The starting design is a 76-residue helical minibinder that lays its second and third helices across the strands and loops of a YtkA-like domain-containing protein from Ramlibacter. All structures and binding effects here are computed, not measured.

Target sequence: MQRTMQRRSLLVSSAMLALGVAAGCNADARVRPPQDTAEYATERSSSAGSFRVTYSTDAPVPVGRLHAWTLHIAQIDGTPVTDATIAVDGDMPEHRHGLPTRPRVTRNLGNGDYLLEGVKFQMGGWWVMDFDITAGGHTERVRFNLQLKK

Starting binder: DDDDDEDDAELREVLDPDELAEFYRDLAELKRLFRAAILEELAGASAAAQERRIAEVRRETRRETLRNFLAWYRGR

A model of the two together, with the target as the first chain:
Amino acid sequence: MQRTMQRRSLLVSSAMLALGVAAGCNADARVRPPQDTAEYATERSSSAGSFRVTYSTDAPVPVGRLHAWTLHIAQIDGTPVTDATIAVDGDMPEHRHGLPTRPRVTRNLGNGDYLLEGVKFQMGGWWVMDFDITAGGHTERVRFNLQLKK
Amino acid sequence: DDDDDEDDAELREVLDPDELAEFYRDLAELKRLFRAAILEELAGASAAAQERRIAEVRRETRRETLRNFLAWYRGR
């Protein structure tokens, strides 16, 4: 069961004063799309900087249709990462809805390329695609933002 | 097609005909894609191991797609 509040509950239980904490209690409720265009790049570094990750599609990312992504994963120096395990999660933070499907990496294409199949964005708007990449004995996260029209 | 009839009745209660058709079209395509991937990934495994994994992923795909779609539908 996805207990989406579990980590937030643990953070809230810290020894913080009620008045100051009450003033900040709406922080999670005000999730908004990034305004900086750099946050929408199709090439991003992973959370600790070990990986450089790029996604691509054969055509502009569609709304309402199943499609595939190709992920390229490399070390910072450009060396392809060919043995990654990849977990994916997609979400619309403003709507608090996930993807209507569960995409899976279905093929390791070689040279650091991985085929992610079963991607579908049910509606337009701001989407977040998070990837947990495990290679070399550690796991790092990369986040892609998309603003999809129509 | 080879899925549980009880689940089909539940979907028909909730979805209009166009939504239902879209759901089954997507589900069939996902099942096809993931079956092909499993057969390729496990080409060196026994037929029994392949069938067991395909059946597992097929059930997970149906369950997750139903849950995700209904969550989206009811929460929009």

On helix 2, Leu30, Leu33 and Phe34 form a hydrophobic patch against the target, while Glu22 and Asp26 pair with the target's Lys120, and Glu40 with its Arg107. On helix 3, Glu60 and Glu64 meet the target's Arg104 and Arg102. Further along, the binder's Asn68 and Trp72 sit against the target loop running from His97 to Thr101.

L33Y with G75A in the binder is predicted to weaken binding sharply. Leu33 rests against the target's Glu117, while Gly75 on helix 3 only grazes its His97. The variant has no reliable placement, so there are no new contacts to read. Tyrosine may be too bulky here, but either swap could be responsible.

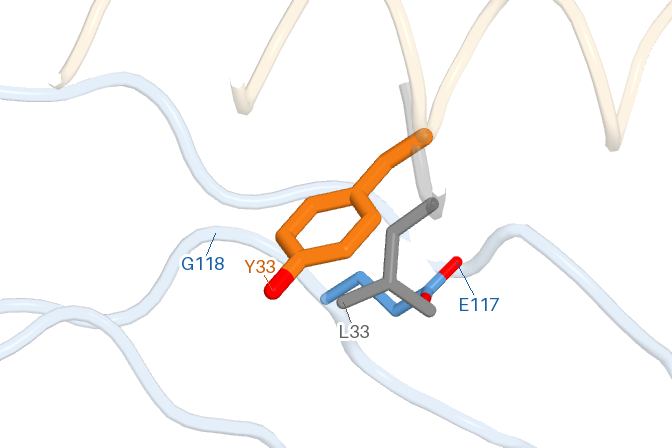
L33Y beside the target's Glu117 and Gly118, with the old side chain in gray, the new one in orange and target residues in blue. Each close-up shows one of several predicted models, with close polar atoms joined by dashes; the description keeps to bonds found in a majority of the models.

E29N with F69L destabilizes the modelled complex. On helix 2, Asn29 mostly gives up the contact Glu29 makes with the target's Leu66. On helix 3, Leu69 settles against the target's Gln122, which Phe69 only brushes. The binder shifts and picks up contacts through Trp72 and Tyr73, but these apparently don't compensate.

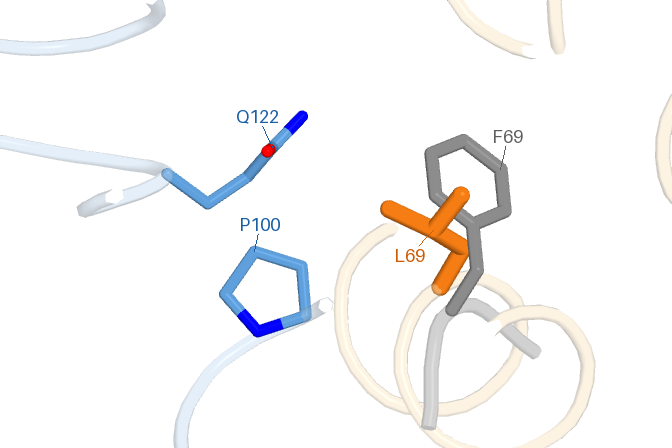
F69L with the target's Pro100 and Gln122.

As far as predicted binding goes, F69Y with G75T is beneficial, and this variant becomes the current lead. Tyr69 keeps the ring and adds a hydroxyl near the target's Lys120, while Thr75, like the glycine, just skims its His97. The binder moves, letting Glu22 and Tyr73 hydrogen-bond to the target's Gln122 and Trp72 reach its Trp127. Some of these contacts also appear in the previous variant, so they can't be the whole explanation, and neither swap can take sole credit.

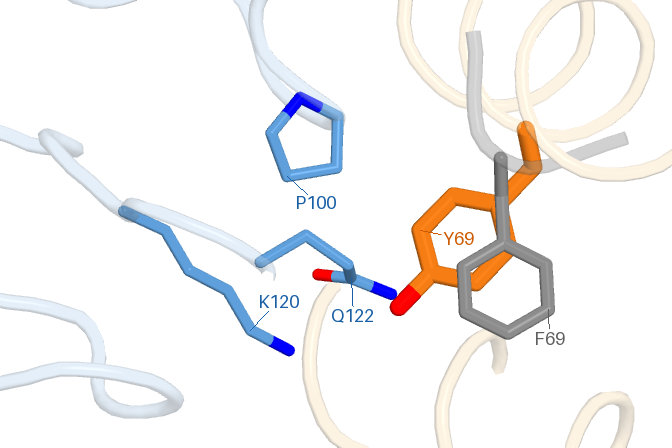
F69Y with the target's Pro100, Lys120 and Gln122.

K31N with R53E is predicted to strengthen binding, and both join the lead. Position 31 on helix 2 has no lasting target contact before or after. Arg53 on helix 3 sits near the target's Arg104, positive against positive, and Glu53 removes that pairing without forming a steady contact of its own. Relief of repulsion is a plausible reason, though R53E is not tested alone.

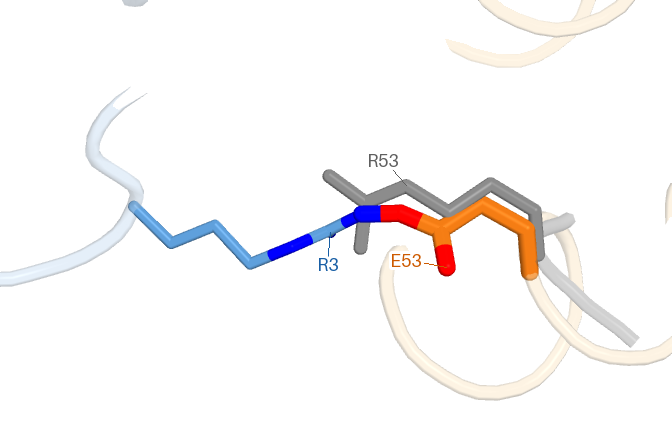
R53E with the target's Arg3.

D26I with L33H heavily destabilizes the predicted complex, leaving no trustworthy pose. Isoleucine cannot keep Asp26's salt bridge to the target's Lys120, and histidine puts a polar ring where Leu33 lightly touches its Glu117. Either could hurt, and this is another setback involving a ring at position 33.

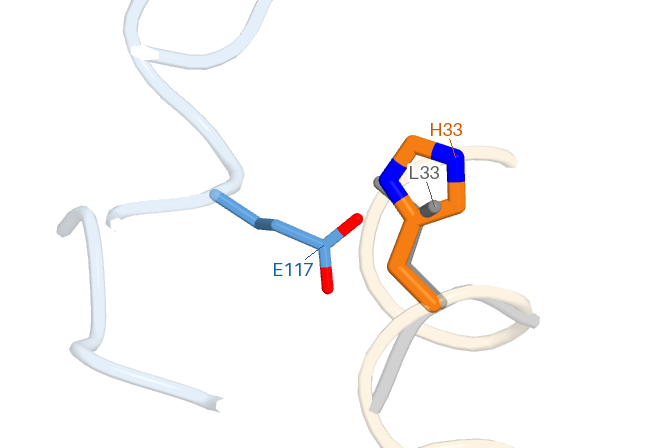
L33H with the target's Glu117, the variant overlaid on the earlier design's pose.

For computed binding, L30H is strongly detrimental. Leu30 nestles against the target's Leu66 and Thr101, and with histidine the binder finds no dependable position. This single swap suggests the spot needs a nonpolar side chain and copes badly with a polar ring.

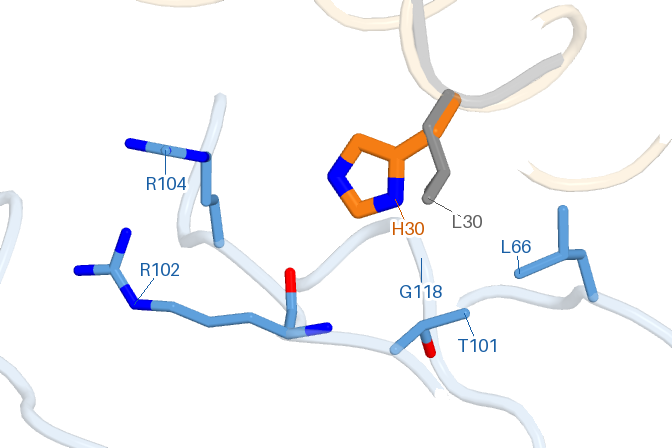
L30H overlaid on the earlier design's pose, with the target's Leu66, Thr101, Arg102, Arg104 and Gly118.

D26E is predicted to weaken binding greatly. Glu26 still touches the target's Leu66 and forms the salt bridge to its Lys120. However, the binder shifts, losing Glu22's hydrogen bond to the target's Gln122 and Tyr69's contact with its Pro100. The extra methylene probably forces that move, so length seems to matter even when the charge is kept.

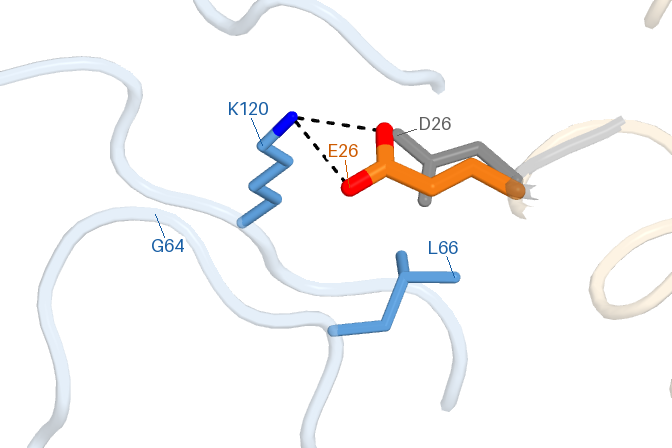
D26E with the target's Leu66 and Lys120, the old binder overlaid on the new pose.

T61L destabilizes the modelled complex. On helix 3, threonine and leucine alike only graze the target's Arg104, but the neighboring Glu60 loses its salt bridge to that arginine. The larger, greasier side chain may disturb the charge pair while adding no useful packing.

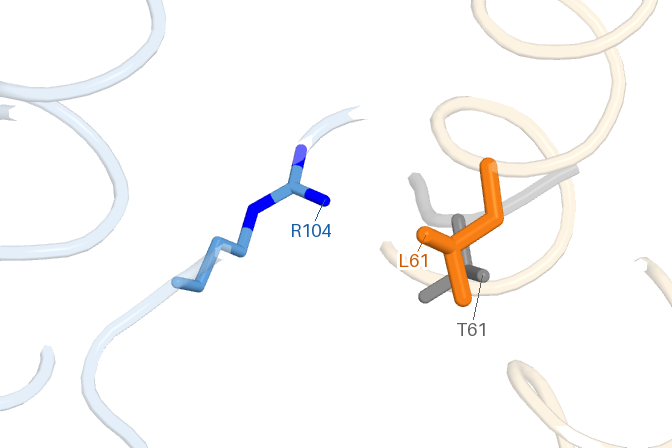
T61L with the target's Arg104.

In terms of expected binding, N68Q with W72Y is highly detrimental. Asn68 hydrogen-bonds to the backbone of the target's Leu99, whereas the longer Gln68 merely leans on Pro100. Trp72 spreads over the target's Met92, His97, Pro100, Gln122, Met123 and Trp127 and bonds to the Gly98 backbone; Tyr72 keeps only His97, Gln122 and Met123. The binder also loses its Glu64 link to Arg102 and its Tyr69 link to Lys120. Both swaps loosen the grip on one target loop, so their effects can't be separated.

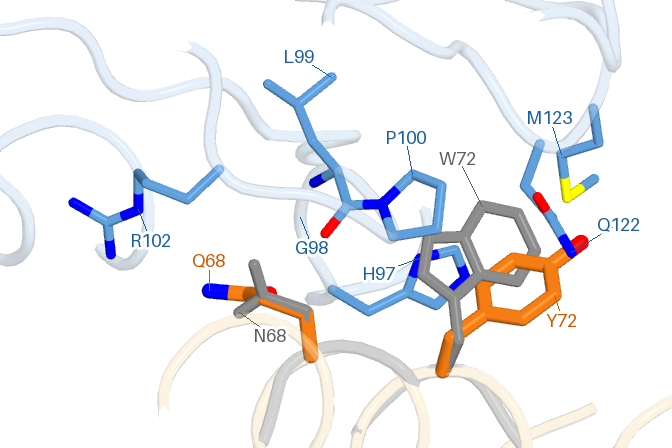
W72Y and N68Q along the target's His97 to Pro100 loop, the old binder overlaid on the new pose.

E22A with V57I leaves predicted binding about as it is, and the current lead stays. Ala22 gives up the glutamate's bonds to the target's Lys120 and Gln122. On helix 3, Ile57 packs against the target's Leu11 and Arg104, where valine only brushes the arginine. A loss and a gain may be cancelling, or neither may matter much.

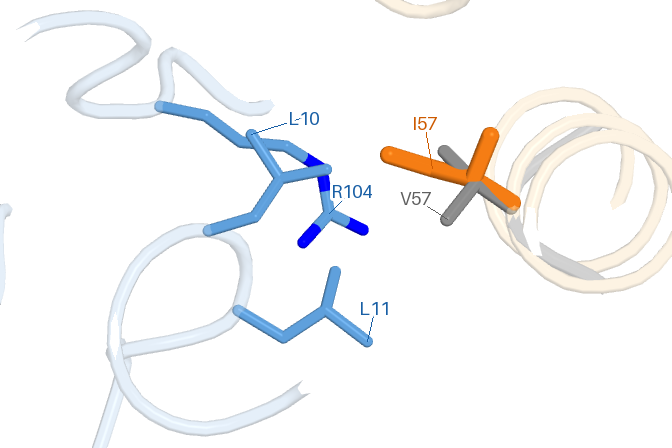
V57I with the target's Leu10, Leu11 and Arg104, the old binder overlaid on the new pose.

T65W with W72T severely destabilizes the computed complex. Thr65 on helix 3 hardly reaches the target's Pro100, while Trp65 presses against Pro100, Thr101 and Lys120. Thr72 retains only the target's Gln122, now with a hydrogen bond. The binder shifts, and Glu22, Asp26 and Glu40 on helix 2 all lose contacts. The new tryptophan may wedge the partners apart, or the small, polar threonine may cover too little.

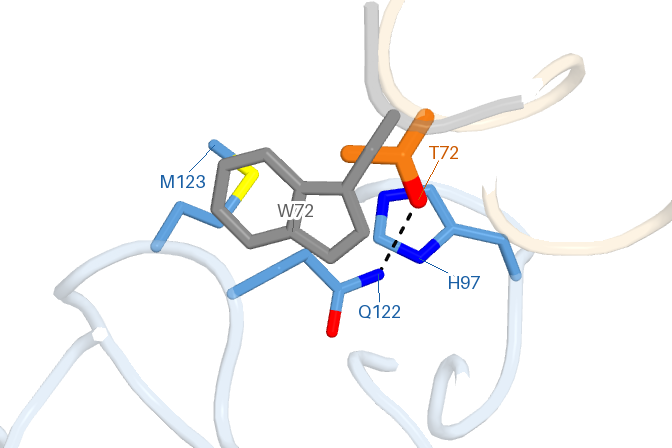
W72T with the target's His97, Gln122 and Met123, the old binder overlaid on the new pose.

As far as predicted binding goes, E41M with E64R is very detrimental. Position 41 on helix 2 makes no steady target contact in either form. Glu64 bridges to the target's Arg102 and Arg104, whereas Arg64 puts a positive charge beside Arg102. Repulsion is the likeliest cause, even though the binder's Glu60 picks up a bridge to Arg102.

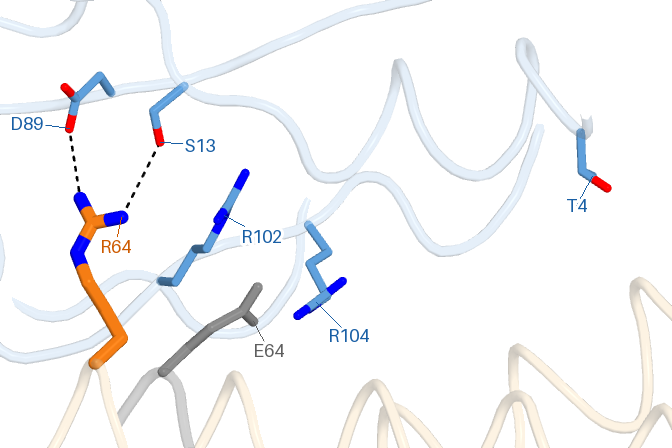
E64R with the target's Asp89, Arg102 and Arg104.

W72I is predicted to strengthen binding, and it becomes the current lead. Ile72 touches just the target's His97 and Pro100, far less surface than tryptophan covers. The binder resettles: Asn68 gains a hydrogen bond to the target's Thr101 backbone, while Glu22, Glu40 and Tyr69 lose some contacts. A compact nonpolar group may let helix 3 seat better on the loop. The earlier tyrosine and threonine are more polar, and each comes with a second swap.

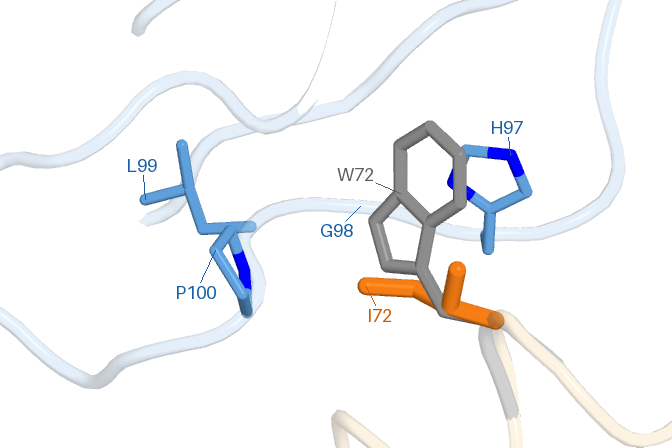
W72I with the target's His97, Gly98, Leu99 and Pro100, the old binder overlaid on the new pose.

Y69F with I72W, which restores both starting residues, destabilizes the modelled complex. Trp72 recovers most of its broad footprint, but Phe69 only skims the target's Pro100, where Tyr69 packs against it. The pose moves and Asn68 loses its bond to the target's Leu99 backbone. This fits the idea that seating on the loop counts for more than area covered.

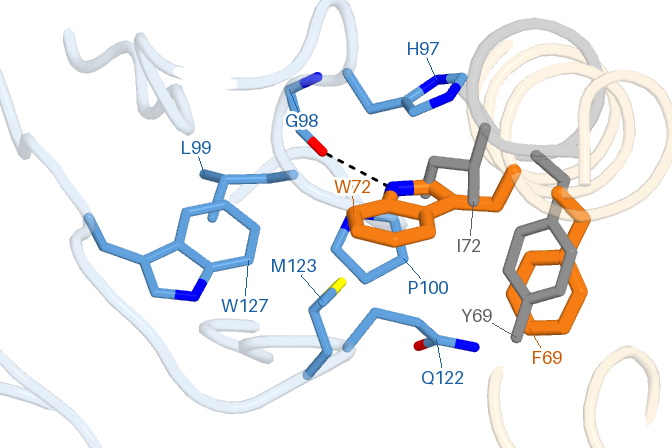
I72W and Y69F with the target's His97 to Pro100 loop, Gln122, Met123 and Trp127.

For expected binding, E40D with Y73H is roughly neutral, and neither is kept. Asp40 preserves the salt bridge to the target's Arg107, so this site appears less fussy about length than position 26. His73, near the end of helix 3, gives up only a faint contact with the target's Gln122.

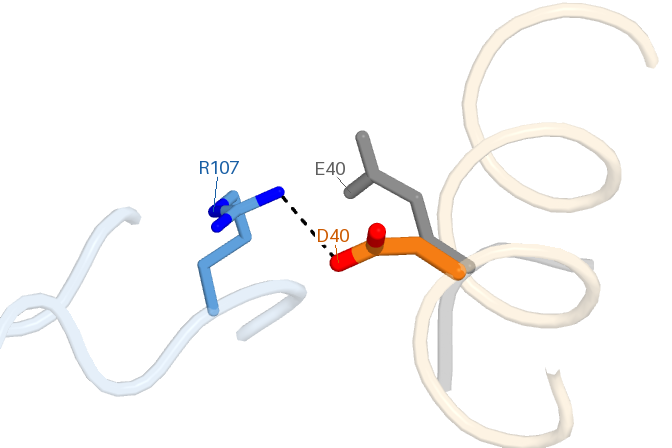
E40D with the target's Arg107.

E64I leaves predicted binding essentially unchanged and is not carried forward. Ile64 still lies against the target's Arg102 but cannot form salt bridges to it or to Arg104. The binder's Glu60 takes up a bridge to Arg102, which may compensate. Set beside E64R, this suggests that avoiding a positive charge here matters more than keeping a negative one.

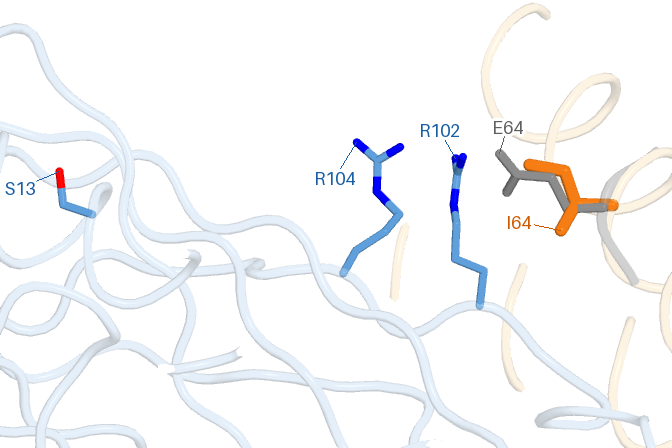
E64I with the target's Ser13, Arg102 and Arg104.

The best design overall carries K31N, R53E, F69Y, W72I and G75T. Its interface is modelled with confidence, and it is predicted to bind far better than the starting design.

Final binder: DDDDDEDDAELREVLDPDELAEFYRDLAELNRLFRAAILEELAGASAAAQEREIAEVRRETRRETLRNYLAIYRTR

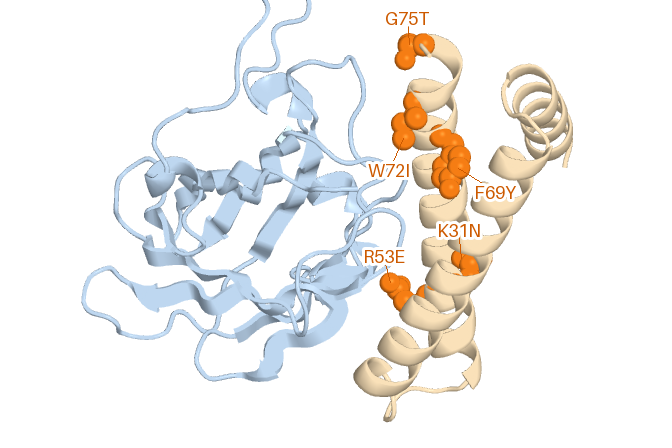
The whole final complex, with the target in pale blue, the binder in pale orange and side chains that differ from the start as orange spheres.

Against this target, the predictions favor a nonpolar center on helix 2, with Leu30 against the target's Leu66 and Thr101, and Leu33 and Phe34 beside its Glu117. Around that they favor acids: the short Asp26 for the target's Lys120, either acid at 40 for Arg107, and Glu60 for Arg104, with position 64 acidic or nonpolar. For the target's His97 to Thr101 loop, they favor Asn68 bonding to the backbone, with Tyr69 and a compact Ile72 on Pro100.

They disfavor histidine at 30, a longer acid at 26 and leucine at 61. On the weaker evidence of paired swaps, they also argue against rings at 33, tryptophan at 65, glutamine at 68, and positive charges at 53 or 64 facing the target's arginines.